The site on this target, an ABM domain-containing protein from Pseudomonadota, posed a problem of mixed chemistry. Across its helices, loop and strand, nonpolar side chains lay among charged ones, and a binder had to fit both. The binder was a nanobody, numbered here sequentially along its chain. All structures and outcomes were computed rather than measured, with changes in binding judged from each variant's predicted interface.

Target sequence: MAVTEIVRLRPAEGVDEETFLAASEVFEQDYVRHRQGFIRRTLLRGDDGDWAVIVDWATITDAEASMAAFPTDAASAPFKAVLDPATFEMKRYVVERIFEPS

Starting nanobody: QVQLVESGGGLVQAGGSLRLSCAASGYIFRIFMTGWYRQAPGKERELVAGIVRSSGRTYYADSVKGRFTISRDNAKNTVYLQMNSLKPEDTAVYYCAAEDQYNPFTEYWGQGTQVTVSS

## Trial 1: Arg57Phe and Phe105Leu

In the binder's CDR2, Arg57 hydrogen-bonded to target Thr61, while Phe105 in CDR3 nestled among target Phe70, Lys80, Leu83, Pro85 and Phe88. Replacing them with phenylalanine and leucine, respectively, reduced predicted binding. Phe57 found no lasting partner, and Leu105 kept only Phe70, Lys80 and Pro85. Either loss could have been responsible.

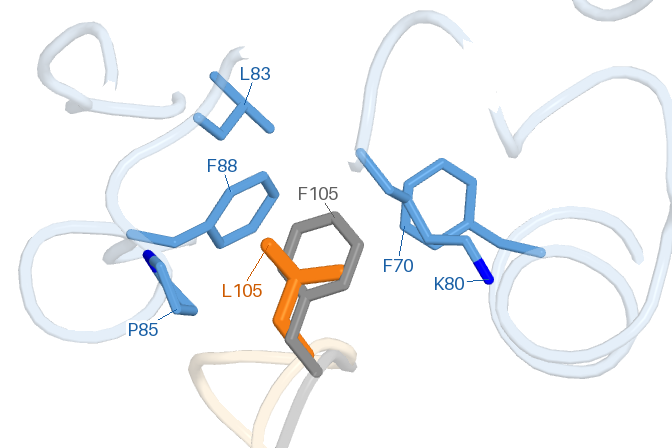
Phe105Leu among target Phe70, Lys80, Leu83, Pro85 and Phe88, with the old side chain gray, the new one orange and target residues blue. In every panel, a dashed line is a polar contact in that particular model; the discussion ignores those that don't recur across predictions.

## Trial 2: Phe105Gly

This replacement removed the ring from that same largely nonpolar pocket. Predicted binding was sharply reduced, and the binder could not be placed reliably. Glycine probably left the pocket empty and loosened the loop.

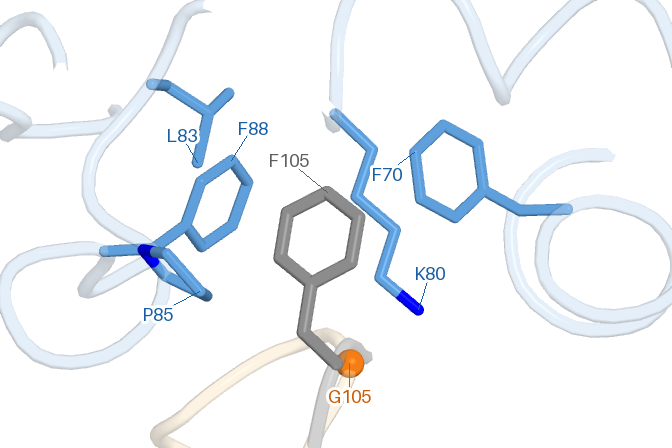
Phe105Gly laid onto the earlier pose, near target Phe70, Leu83 and Phe88.

## Trial 3: Tyr102Lys

Tyr102 in CDR3 formed a backbone hydrogen bond with target Met90 and rested against Lys91 on the same strand. With lysine there, predicted binding was reduced. The backbone bond survived but the Lys91 contact did not, plausibly because a flat ring had given way to a like charge.

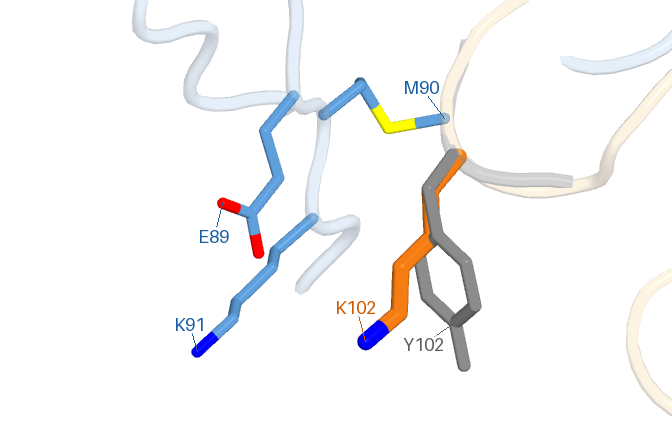
Tyr102Lys beside target Glu89, Met90 and Lys91.

## Trial 4: Phe105Asp

Aspartate replaced the binder ring lying between target Phe70, Lys80 and Phe88. A large reduction in predicted binding followed, with no dependable pose. Stripping water from a carboxylate in such oily surroundings likely cost more than Lys80 could repay.

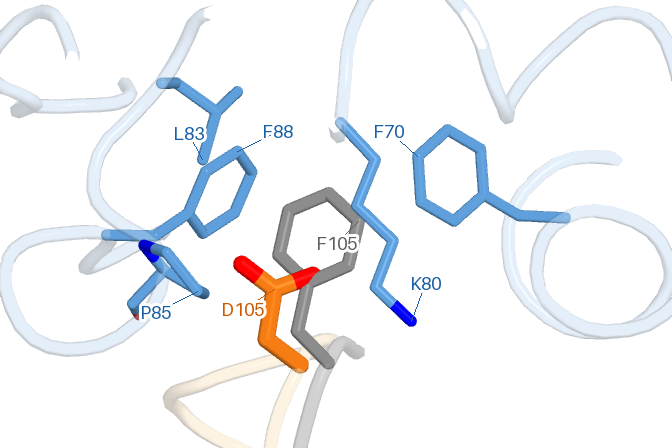
Phe105Asp laid onto the earlier pose, near target Phe70, Lys80 and Phe88.

## Trial 5: Asn103Ala and Pro104Phe

Both replacements lay in CDR3, where Asn103 hydrogen-bonded to the backbone of target Pro85 and Phe88, and Pro104 touched Phe70 and Phe88. Together they greatly reduced predicted binding and left the pose uncertain. Alanine could not make those side-chain bonds and phenylalanine lacked proline's rigidity, but the effects could not be separated.

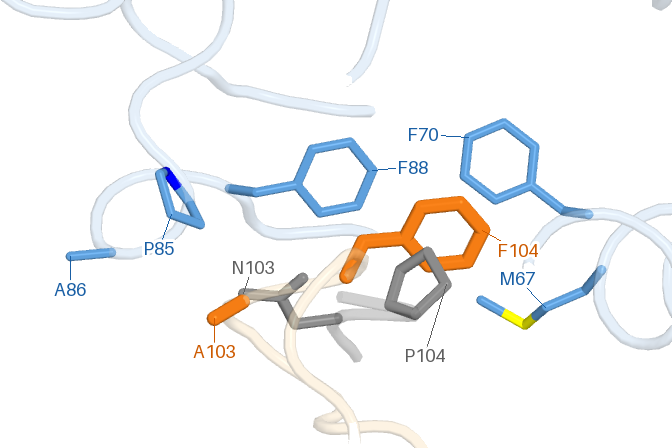
Asn103Ala and Pro104Phe near target Phe70, Pro85 and Phe88.

## Trial 6: Glu99Met

Glu99 in CDR3 lay against target Met67 and Pro71, on a helical stretch. Methionine improved predicted binding and was carried forward in the running best. It kept both partners, which presumably suited an uncharged chain better than a carboxylate. Nearby, binder Met33 reached target Glu64 and Met67, and framework Tyr37 gained a hydrogen bond to the Ala68 backbone, although binder Asn103 lost its bond to Phe88.

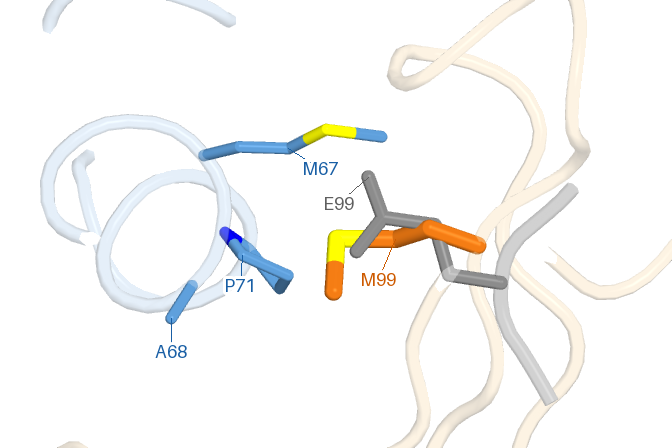
Glu99Met beside target Met67, Ala68 and Pro71.

## Trial 7: Phe105Leu

In the running best, binder Phe105 touched target Phe27, Phe70, Phe79, Lys80, Leu83 and Phe88. Predicted binding improved when leucine took its place, and this replacement was kept too. Leu105 touched only Phe70, Lys80 and Phe88, but binder Asn103 regained its bond to the Phe88 backbone. A smaller hydrophobe may have let the loop settle. This cast suspicion on Arg57Phe in trial 1, though position 99 also differed between the trials.

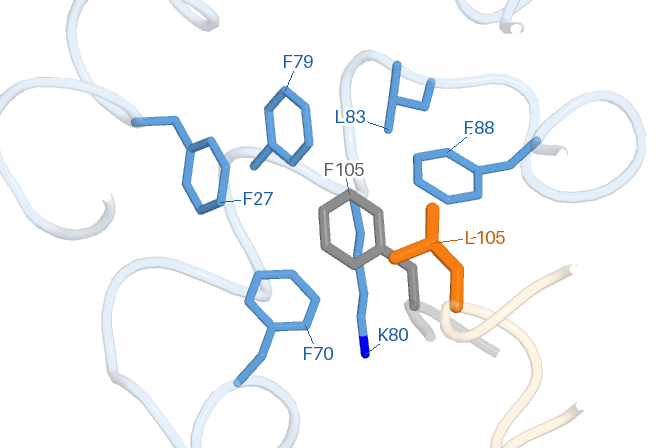
Phe105Leu among target Phe27, Phe70, Phe79, Lys80, Leu83 and Phe88.

## Trial 8: Val52Ile and Met99Gln

Val52 in CDR2, which touched target Glu64, became isoleucine, and Met99, against target Met67 and Pro71, became glutamine. The pair reduced predicted binding. Ile52 still met Glu64, and Gln99 kept Pro71 while hydrogen-bonding to the Met67 backbone, but binder Tyr37 lost its hold on Ala68 and Thr72. Either polarity at 99 or bulk at 52 may have shifted the fit.

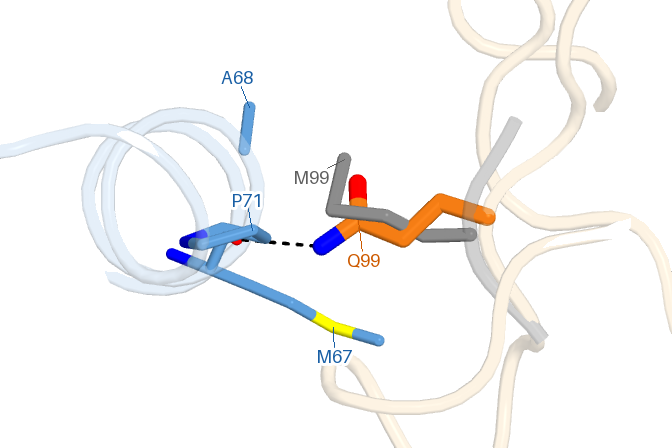
Met99Gln beside target Met67, Ala68 and Pro71.

## Trial 9: Leu105Met

Methionine replaced the binder leucine that contacted target Phe70, Lys80 and Phe88. Predicted binding was reduced. Met105 kept those partners and added Leu83, while binder Leu47 lost target Ala69. The contacts offered no clear explanation, though a more flexible chain may have cost more to hold still.

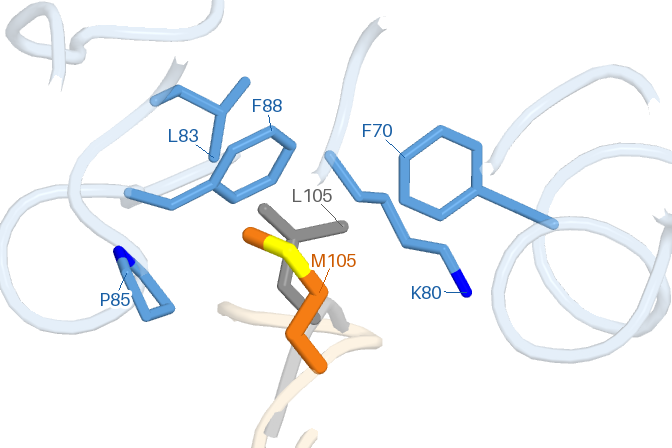
Leu105Met among target Phe70, Lys80, Leu83, Pro85 and Phe88.

## Trial 10: Arg57Lys

Binder Arg57 now touched target Ile60 and formed a salt bridge with Glu64. Substituting lysine reduced predicted binding. Lys57 made no persistent contact, and binder Tyr37 lost Ala68 and Thr72. Charge alone seemed insufficient without arginine's reach and broad hydrogen-bonding group.

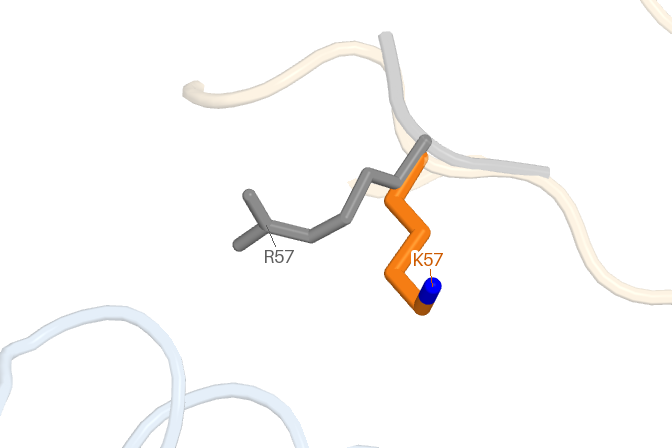
Arg57Lys, with the old binder laid onto the new pose and no target residue close enough to draw.

## Trial 11: Leu105Lys

Lysine was put in place of binder Leu105, between target Phe70, Lys80 and Phe88. Predicted binding was heavily reduced, and no trustworthy pose emerged. As with aspartate, burying a charge was the likely penalty, perhaps compounded here by repulsion from Lys80.

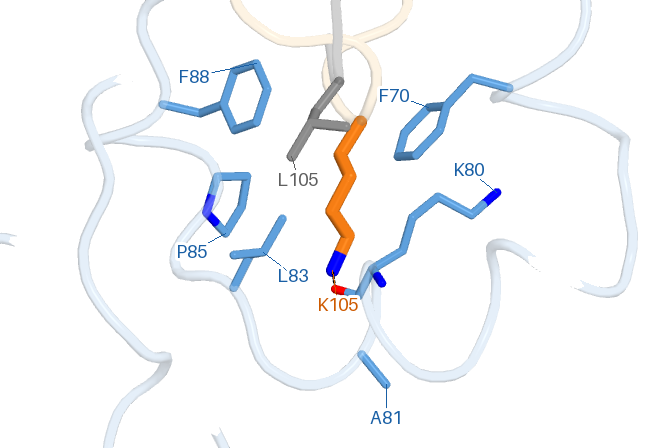
Leu105Lys near target Phe70, Lys80, Leu83 and Phe88.

## Trial 12: Met99Trp

Tryptophan replaced binder Met99, which lay against target Met67 and Pro71. The result was a steep reduction in predicted binding. Trp99 kept only Pro71, and binder Tyr37 lost its bond to the Ala68 backbone. The rigid indole was probably too bulky to fit against the helix.

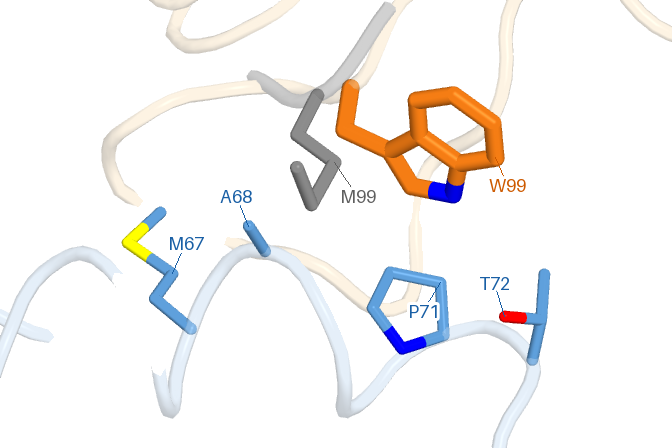
Met99Trp beside target Met67, Ala68, Pro71 and Thr72.

## Trial 13: Tyr102Asp and Pro104Leu

Binder Tyr102, backbone-bonded to target Met90, became aspartate, and Pro104, touching target Met67, Phe88 and Met90, became leucine. Predicted binding was greatly reduced. The backbone bond persisted, and Leu104 traded Met90 for Phe70. So modest a change in contacts explained little, but losing either the aromatic ring or proline's constraint could have mattered.

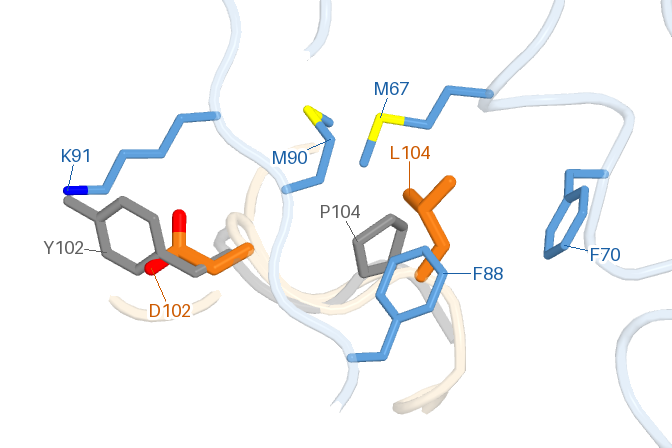
Tyr102Asp and Pro104Leu near target Met67, Phe70, Phe88, Met90 and Lys91.

## Trial 14: Tyr102Phe and Leu105Val

Binder Tyr102, bonded through its backbone to target Met90, lost its hydroxyl, while Leu105, against target Phe70, Lys80 and Phe88, shrank to valine. Predicted binding improved, and both replacements entered the running best. Phe102 held the backbone bond and lay against Lys91, Val105 added Pro85, and binder Trp109 reached target Pro71. The smaller side chains may have allowed closer seating, though neither could be credited alone.

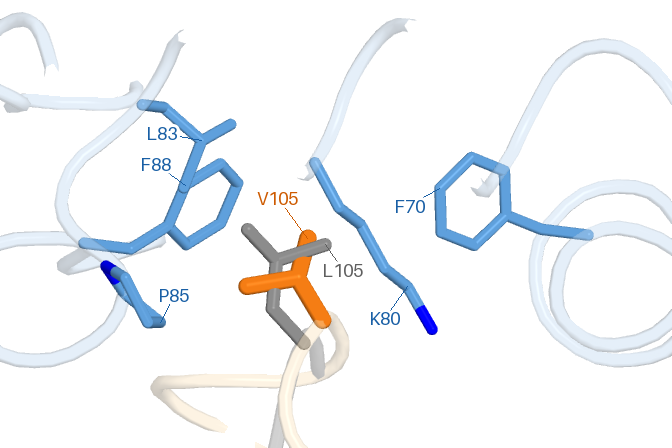
Leu105Val among target Phe70, Lys80, Leu83, Pro85 and Phe88.

## Trial 15: Thr106Val

Thr106 in CDR3 only grazed target Pro85. Exchanging its hydroxyl for a methyl group greatly reduced predicted binding. Val106 remained just as peripheral, but binder Met33 lost Glu64 and Met67, and Tyr37 lost its Ala68 bond. The local contact did not explain this; the hydroxyl may have supported the loop's shape.

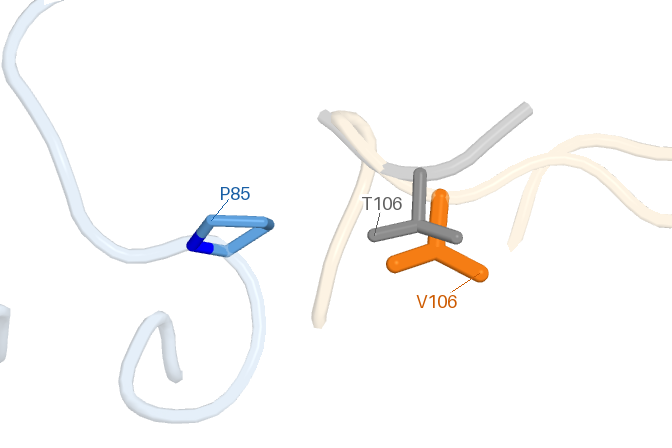
Thr106Val beside target Pro85.

## Trial 16: Tyr59Asn

Tyr59 in CDR2 lay along target Thr61, Glu64 and Ala65 and hydrogen-bonded to Glu64. With asparagine, predicted binding was sharply reduced. Asn59 had no stable partner, and binder Met33 and Tyr37 lost the same contacts as in the previous trial. The short amide apparently could neither cover the helix nor reach the glutamate.

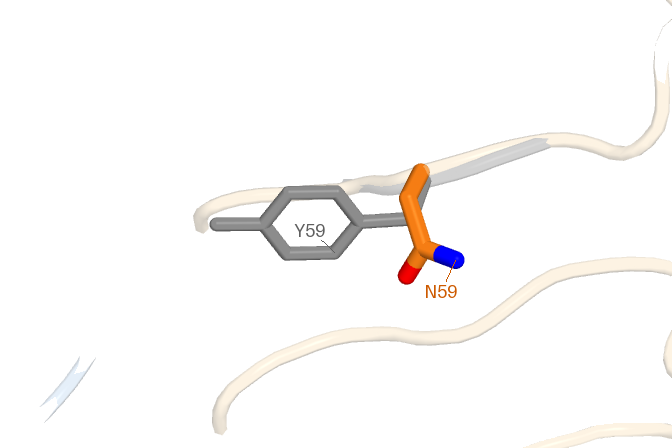
Tyr59Asn, with the old binder laid onto the new pose and no target residue close enough to draw.

## Trial 17: Glu107Gly

Glu107 in CDR3 touched target Pro71 and formed a salt bridge with Lys80. Its replacement by glycine reduced predicted binding by a wide margin. Both interactions disappeared, and binder Met33 lost target Met67. Losing the charge pair at the pocket's rim was a likely cause, possibly along with added loop flexibility.

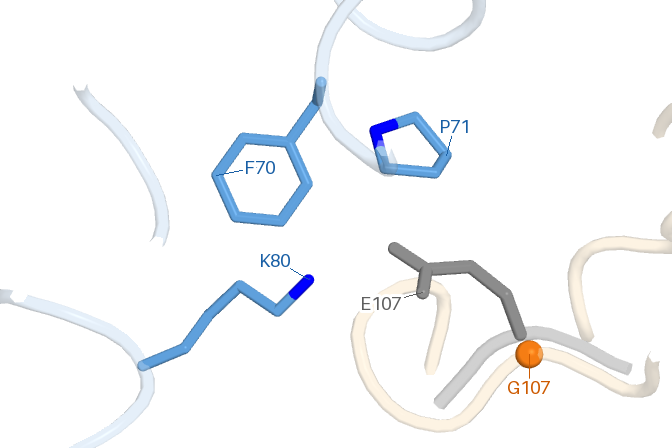
Glu107Gly near target Phe70, Pro71 and Lys80.

## The resulting design

The overall best came from trial 14 and differed from the start by Glu99Met, Tyr102Phe and Phe105Val. Its interface was modelled confidently, and its predicted binding was greatly improved over the start.

Final nanobody: QVQLVESGGGLVQAGGSLRLSCAASGYIFRIFMTGWYRQAPGKERELVAGIVRSSGRTYYADSVKGRFTISRDNAKNTVYLQMNSLKPEDTAVYYCAAMDQFNPVTEYWGQGTQVTVSS

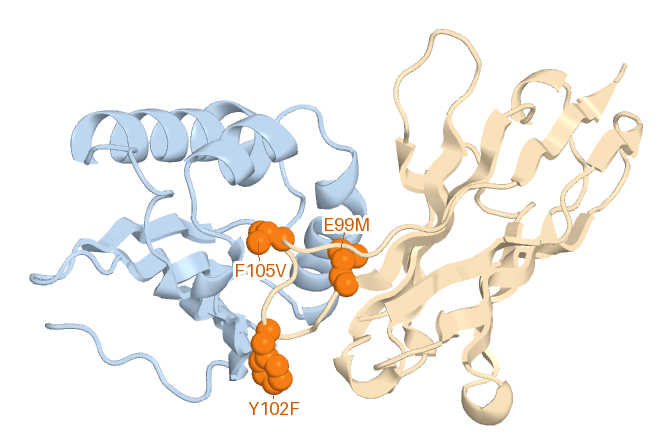
The whole final complex, with the target pale blue, the binder pale orange and side chains that differ from the start as orange spheres.

## What the target wanted

The predictions favored a compact, branched hydrophobe at binder position 105, facing target Phe70, Lys80 and Phe88: leucine, or valine alongside Phe102. At 99 they favored slender, uncharged methionine against target Met67 and Pro71. Along the target's strand and loop, they favored an aromatic residue at 102 beside Lys91, with Asn103 and Pro104 retained, although those two were changed only in combinations.

Around this core, the models favored binder Arg57 and Tyr59 meeting target Glu64, and binder Glu107 pairing with target Lys80. Binder Met33 and Tyr37 were never replaced, but their contacts with the helix often lapsed when predicted binding fell. The predictions argued against charge or glycine at 105, tryptophan at 99, charge at 102, and shortening the polar side chains at the rim. They also favored keeping Thr106, despite how little of the target it touched.